# Mutating a nanobody against dihydrofolate reductase

The target is dihydrofolate reductase from an unclassified Candidatus Epulonipiscium.

Target sequence: MINMIVAVSKNNQIGANNALPWNIKEDMKFFRTKTMGKTVIMGRKTYESIGKALPNRKNVILTTNKDLKVDGAIVVTSIEEAIKIAKEDDTFIIGGGEIYNLFMPHAEQLFITQVDTDILGDTTFPEYKDKFRCIEIVDKTDNAQKFNYKFSTWVRI

Starting nanobody, numbered sequentially like the target: QVQLVESGGGSVQAGGSLRLSCAASGRTSSIVLMAWFRQAPGKERENVAVISWSSGSTYYAESVKGRFTISRDNAKNTVYLQMNSLKPEDTAVYYCAAIFWRGLDGLEADEYAYWGQGTQVTVSS

Predicted structure:
Amino acid sequence: MINMIVAVSKNNQIGANNALPWNIKEDMKFFRTKTMGKTVIMGRKTYESIGKALPNRKNVILTTNKDLKVDGAIVVTSIEEAIKIAKEDDTFIIGGGEIYNLFMPHAEQLFITQVDTDILGDTTFPEYKDKFRCIEIVDKTDNAQKFNYKFSTWVRI
Amino acid sequence: QVQLVESGGGSVQAGGSLRLSCAASGRTSSIVLMAWFRQAPGKERENVAVISWSSGSTYYAESVKGRFTISRDNAKNTVYLQMNSLKPEDTAVYYCAAIFWRGLDGLEADEYAYWGQGTQVTVSS
Repeated sequence: MINMIVAVSKNNQIGANNALPWNIKEDMKFFRTKTMGKTVIMGRKTYESIGKALPNRKNVILTTNKDLKVDGAIVVTSIEEAIKIAKEDDTFIIGGGEIYNLFMPHAEQLFITQVDTDILGDTTFPEYKDKFRCIEIVDKTDNAQKFNYKFSTWVRI
Repeated sequence: QVQLVESGGGSVQAGGSLRLSCAASGRTSSIVLMAWFRQAPGKERENVAVISWSSGSTYYAESVKGRFTISRDNAKNTVYLQMNSLKPEDTAVYYCAAIFWRGLDGLEADEYAYWGQGTQVTVSS
């Protein structure tokens, strides 16, 4: 199953490689719980932001650079190669914006953390509401940062 | 592309105080978290404190709560660790670390790719 997992601001904004100016402790736990022991697919810029392969997960980097080699990760140069790997196990697309765009037609579920802030990112998450139905919303508050957020789960129609 | 440089380590008697600094240079525009870890001889590197760059929200290991304070100066790209009421058990090499990606909570050493070289803290009884 191909899943996408993302945190967005009010205006569906994401930062380049998910580098938004805040973090939410419960969102971090949610991400870890969903992806642990699974396959994760990311672009080169997201990999560079992390700086290493995520531990205890099958890391796949989708890039046009045919010569890239990364210890602890599988490097693929086409979406077709990435999809073949994704069919072997539960898979999570973790960004960035270009990779979300490429995988939107193939994703079966979306896990979206919707953060109630107006902070502008430099990238927009692809439109999804015309192709996915929301099946779950869990409302949350971050008391330390004094904003609301929600975990929403979407399935392809 | 990121350099992290710790300073402020040294020797102090039990009950004393030290303040550590860690200056980040290079790729500093996208810092998400900064943290302090420590490693005593023969032990694994362990989390001491974490600070969110944007909010200033903090996490502390139970062993240092109430004695240590992490803080930041975003204009100087610097994180600090104020260590009070020091104990011999606090003796370790202290490392600064940084995360540039929102999907990591910064509590485990194996989540960090970007480390300083460390500064020695020695607390004598």

All structures and binding outcomes here are computed predictions, with no affinity measurements behind them.

## Step 1: L33→H and G103→M

Together, L33→H in CDR1 and G103→M in CDR3 gave a predicted gain and became the new parent. G103 had only grazed target M28 and F31, whereas methionine lay against target D27 and F31. H33 loosened the contact that leucine had made with target N23. Filling space beside F31 is a plausible source of the gain, though neither mutation was tested alone.

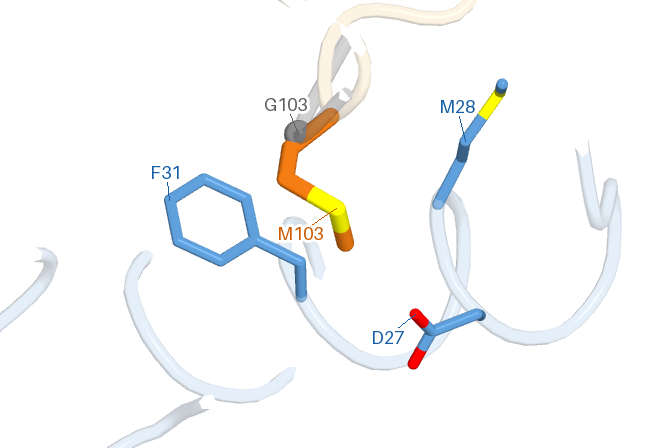
G103→M near target D27, M28 and F31, with the old side chain in gray, the new one in orange and target residues in blue. These views use one predicted model apiece and draw its polar contacts as dashes; the discussion ignores those that don't recur across predictions.

## Step 2: H33→S and W101→F

Combining H33→S with the CDR3 mutation W101→F was predicted to be strongly deleterious. In the parent, W101 sat among target F31, T46, S49, I50 and I94, and both touched and hydrogen-bonded to target N18. H33 was only lightly engaged. Phenylalanine is smaller and lacks tryptophan's hydrogen-bond donor, but the mutant could not be placed reliably on the target, so the cause remained uncertain.

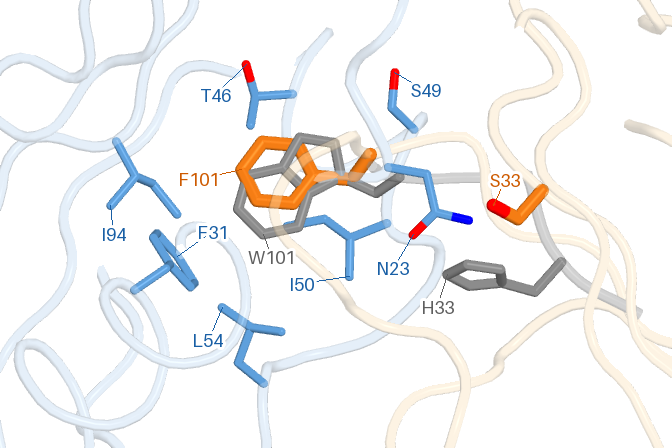
W101→F and H33→S, with target N23, F31, T46, S49, I50 and I94.

## Step 3: F100→L and W101→F

Changing adjacent CDR3 residues, F100→L and W101→F, produced a predicted loss. Leucine settled against target S49, which F100 had merely brushed. F101 kept target F31, T46, I50 and I94 but gave up S49 and the hydrogen bond to N18. Binder M103 also left target D27. These losses may have outweighed both the leucine contact and a new hydrogen bond from binder S54 to the target L20 backbone.

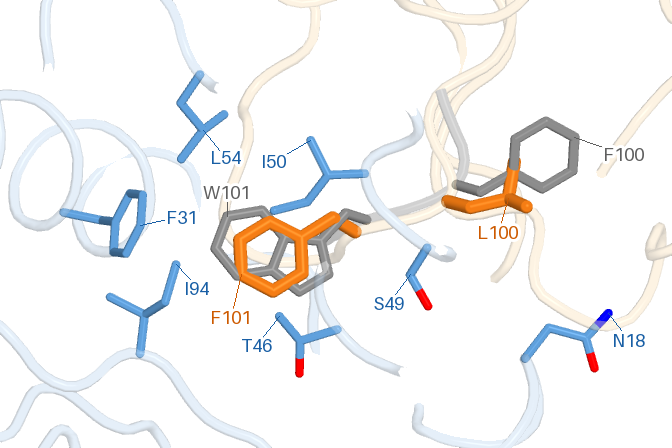
W101→F and F100→L, with target N18, F31, T46, S49, I50 and I94.

## Step 4: H33→S and E108→N

H33→S with E108→N in CDR3 was predicted to be neutral, and the parent was retained. Both positions were peripheral before and after, with 33 near target N23 and 108 near target R32. Elsewhere, binder S54 and S57 gained hydrogen bonds while S52 lost one. This suggests that H33→S alone did not account for the large loss in step 2.

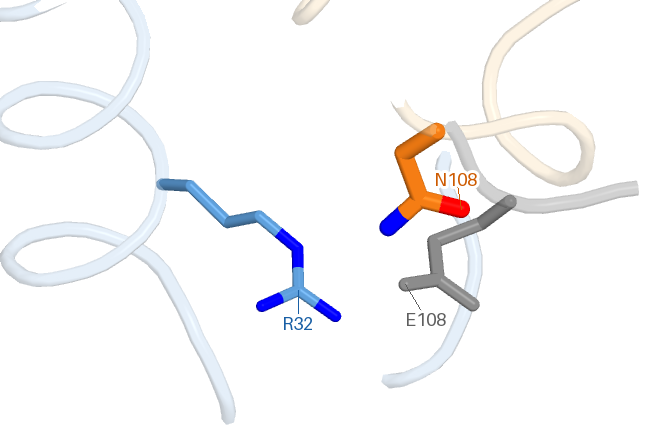
E108→N beside target R32.

## Step 5: F100→L and G106→P

A predicted gain followed F100→L and G106→P, both in CDR3, and the pair was carried forward. L100 again met target S49. Proline rested against target M28, where glycine had made no lasting contact, and binder R102 picked up target W22. Proline offers a nonpolar surface and restricts the backbone, which may have steadied the loop. F100→L had now appeared in both a loss and a gain, so its partner mutation mattered.

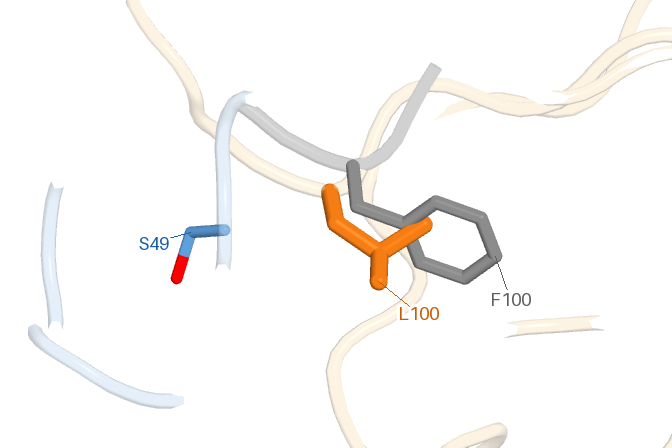
F100→L beside target S49.

## Step 6: W101→I and E111→W

The CDR3 pair W101→I and E111→W brought a large predicted loss. W101 had filled the pocket around target F31, I50 and I94, and E111 had formed a salt bridge with target R32. No dependable model of the complex emerged. Removing either the aromatic ring or the negative charge could have been responsible.

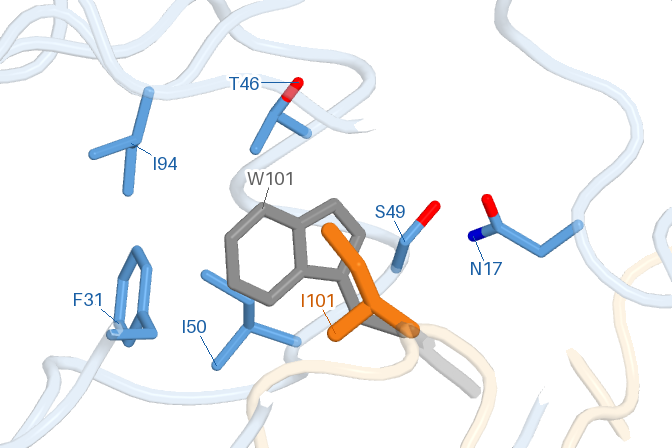
W101→I among target F31, T46, S49, I50 and I94.

## Step 7: P106→I and D110→Y

P106→I and D110→Y, also in CDR3, were together predicted to be deleterious. Isoleucine lost proline's contact with target M28 and only skimmed target N23. Y110 preserved the hydrogen bond from its backbone to target K52, but an uncharged side chain could not keep the salt bridge with target R32. Binder E111 also drew back from R32. Either the nonpolar contact or the charge pair may have been missed.

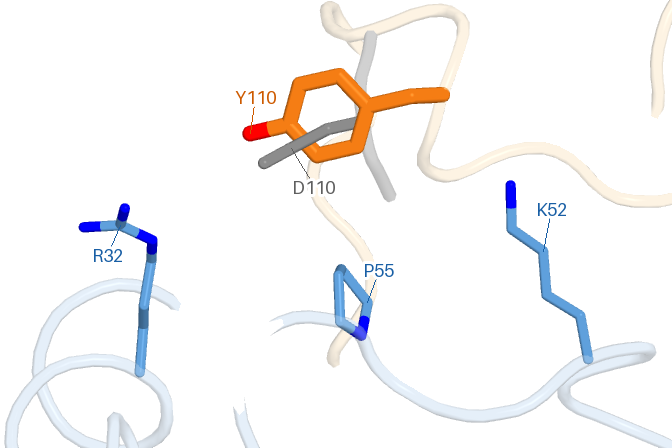
D110→Y near target R32, K52 and P55.

## Step 8: S55→G and W101→F

S55→G in CDR2, paired with W101→F, was predicted to be beneficial and gave the next parent. Glycine shed a faint contact with target P21. F101 kept target F31, T46, S49 and I50 while losing I94, and binder L104 regained target L54. The contacts do not clearly explain the gain.

W101→F had been part of the losses in steps 2 and 3, when the parent's tryptophan hydrogen-bonded to target N18. This parent had P106 and already lacked that bond, so the swap may have cost less.

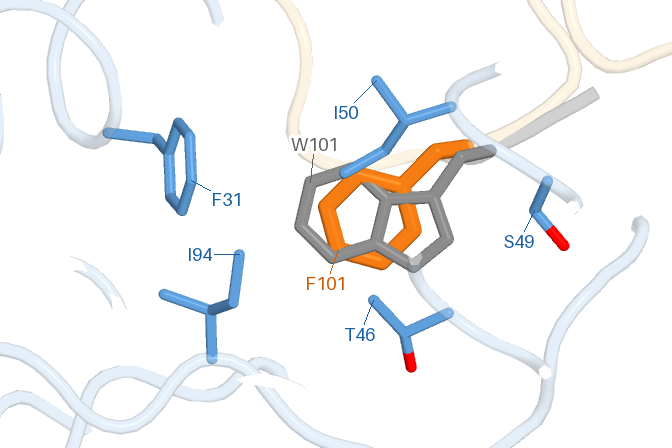
W101→F among target F31, T46, S49, I50 and I94.

## Step 9: P106→F

On its own, P106→F caused a predicted loss. Phenylalanine kept target M28 and added target K25, but binder F101 parted from target F31 and binder R102 from target L20. The larger residue, without proline's backbone constraint, may have shifted the loop. A locally richer contact can come at the expense of its neighbors.

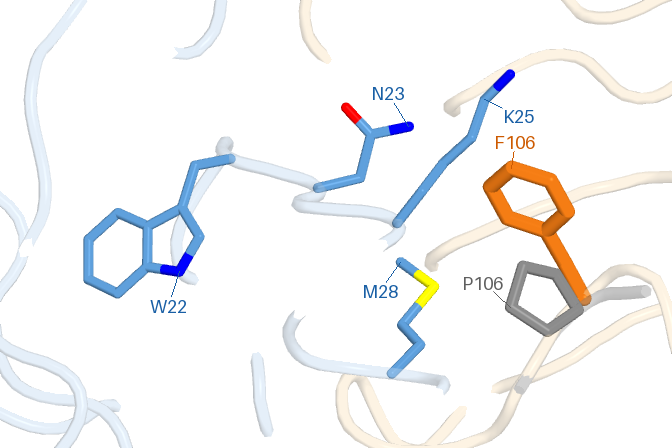
P106→F near target W22, N23, K25 and M28.

## Step 10: S52→I

The single CDR2 mutation S52→I yielded a predicted gain and was kept. Serine had scarcely reached target W22, while isoleucine nestled against it. A branched hydrocarbon suits tryptophan's broad nonpolar surface, which probably helped. Binder S29 and R102 also gained hydrogen bonds, to target N18 and the P21 backbone respectively, although F101 lost its contact with target S49.

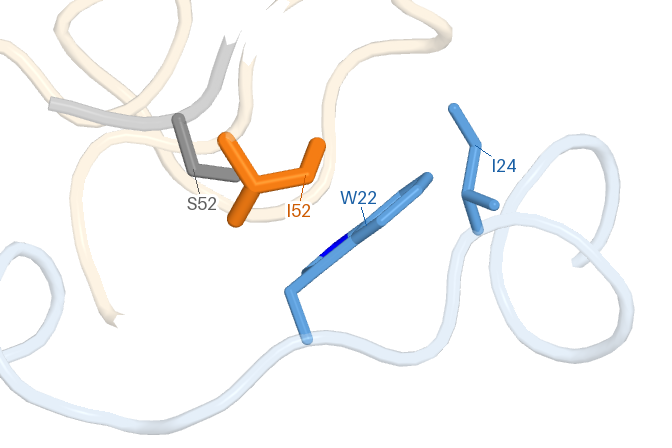
S52→I beside target W22 and I24.

## Step 11: L104→F

L104→F in CDR3 was predicted to be strongly deleterious. Leucine had fitted between target F31, I50 and L54, and the mutant had no trustworthy placement on the target. Since both side chains are hydrophobic, shape is the likelier explanation: a rigid ring may not fit the space that leucine occupied.

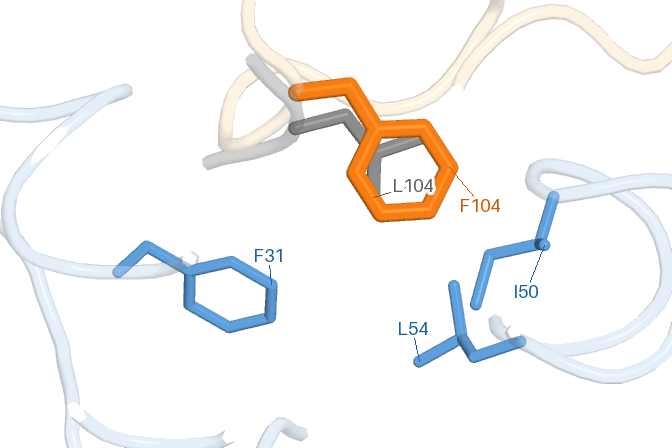
L104→F among target F31, I50 and L54.

## Step 12: L100→T

A large predicted loss came from L100→T. Threonine replaced leucine's nonpolar contact with hydrogen bonds to target S49, but the nanobody shifted on the target. Binder H33 and I52 both left target W22, and binder S29 lost its bond to target N18. The new hydrogen bonds apparently did not make up for the altered fit.

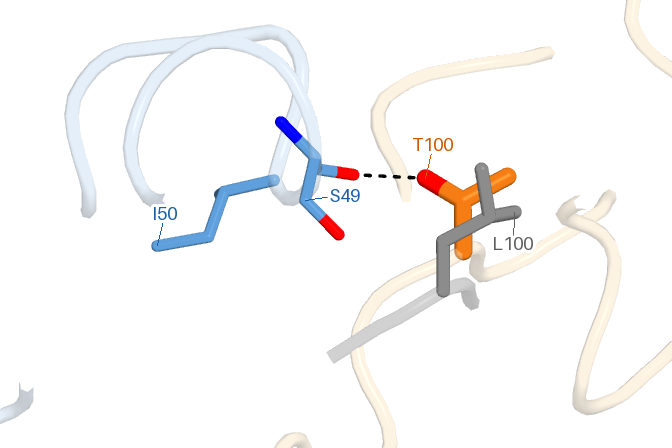
L100→T beside target S49 and I50.

## Step 13: L100→F and Y112→W

Reverting L100→F while making Y112→W in CDR3 also led to a large predicted loss. Locally little changed: F100 touched target S49, and W112 kept the hydrogen bond from its backbone to target K52. Farther away, binder H33 and I52 again lost target W22. The added bulk may have disturbed that contact, but the earlier parents had accommodated F100, and neither mutation can be singled out.

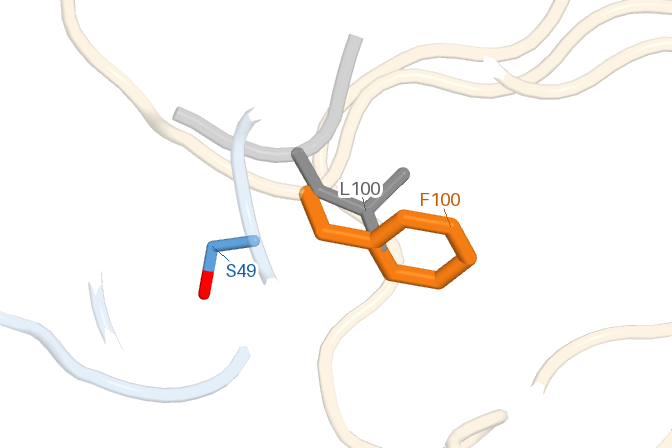
L100→F beside target S49.

## Step 14: F101→M and L107→F

The CDR3 combination F101→M and L107→F was predicted to be strongly deleterious. Methionine touched target T46, S49 and I50 but missed F31 and I94, suggesting that a flexible chain filled this pocket less well than a ring. F107 traded target M28 for K25. Binder H33 and I52 lost target W22 too, so the disruption extended beyond the mutated positions.

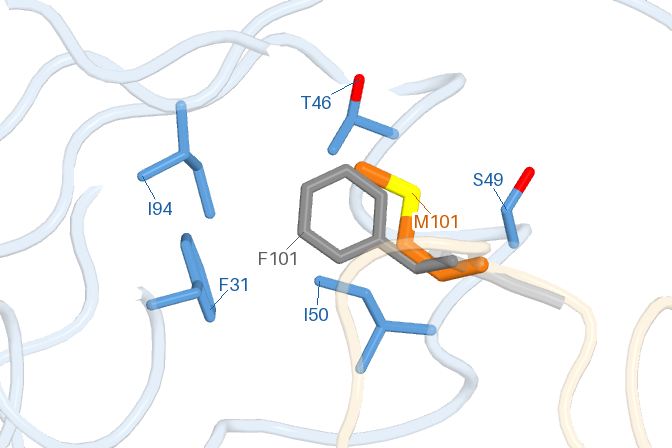
F101→M among target F31, T46, S49, I50 and I94.

## Step 15: Y59→I and L107→V

Y59→I in CDR2 with L107→V resulted in a predicted loss. Y59 had leaned on target I24 and L107 on target M28. Neither replacement held a stable contact, probably because both were too short. Once more binder H33 and I52 left target W22, and binder R102 also lost target A7.

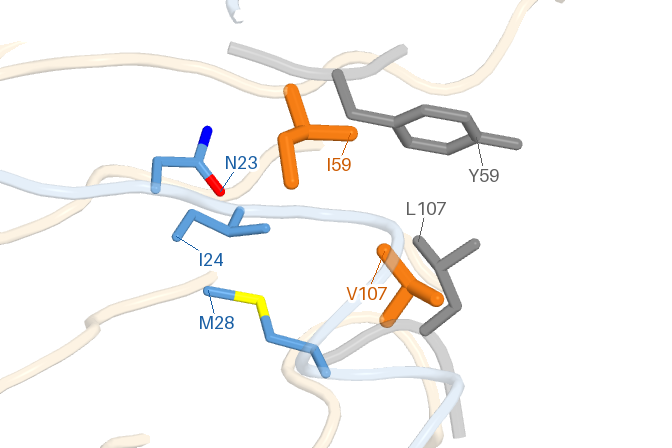
Y59→I and L107→V near target N23, I24 and M28.

## Step 16: A109→I and E111→F

For A109→I and E111→F in CDR3, the outcome was a large predicted loss. A109 had been only marginally in contact with target K52, but E111 had formed salt bridges with target R32 and R57. The mutant's position on the target was left unresolved. As in step 6, an aromatic residue had replaced this glutamate, which points toward the lost charge, although both steps included a second mutation.

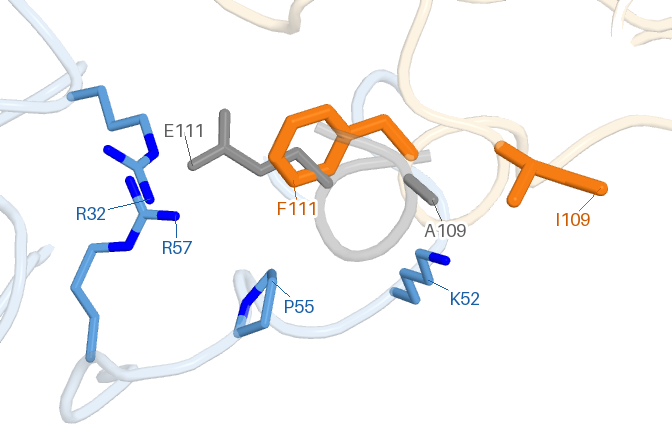
E111→F and A109→I near target R32, K52, P55 and R57.

## The resulting design

The best design was the parent from step 10, carrying L33→H, S52→I, S55→G, F100→L, W101→F, G103→M and G106→P. It showed a large predicted gain over the start, with a confidently modelled interface.

Its sequence: QVQLVESGGGSVQAGGSLRLSCAASGRTSSIVHMAWFRQAPGKERENVAVIIWSGGSTYYAESVKGRFTISRDNAKNTVYLQMNSLKPEDTAVYYCAAILFRMLDPLEADEYAYWGQGTQVTVSS

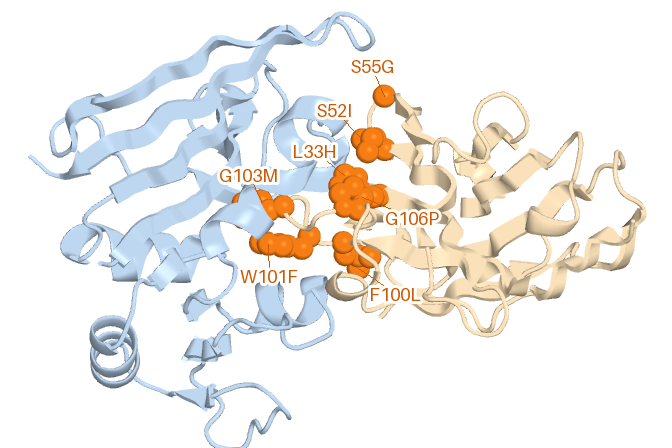
The final complex, with the target in pale blue, the nanobody in pale orange and side chains that differ from the start as orange spheres.

## What the predictions favor against this target

CDR3 carries most of the interface. The predictions favor an aromatic residue at binder position 101, among target F31, T46, I50 and I94, with the choice of phenylalanine or tryptophan depending on context. Around it, they favor leucine at 100 against target S49, methionine at 103 against target I5 and F31, and leucine at 104 against target F31, I50 and L54. Proline at 106 and leucine at 107 complete the nonpolar surface.

Outside CDR3, the predictions favor isoleucine at 52 against target W22, a contact that several poorer designs lost. Y59 reaches target I24.

The best design also matches the target's charges. Binder R102 pairs with target D27, while binder D105, E108, D110 and E111 meet the basic patch of target K29, R32 and R57. Position 108 tolerated asparagine in an earlier parent, but designs that removed the acid at 110 or 111 fared worse.

The predictions argue against phenylalanine at 104 or 106 and threonine at 100. With less certainty, because the mutations came in pairs, they also disfavor losing the ring at 101, shortening 59 or 107, and placing aromatics at 110 or 111.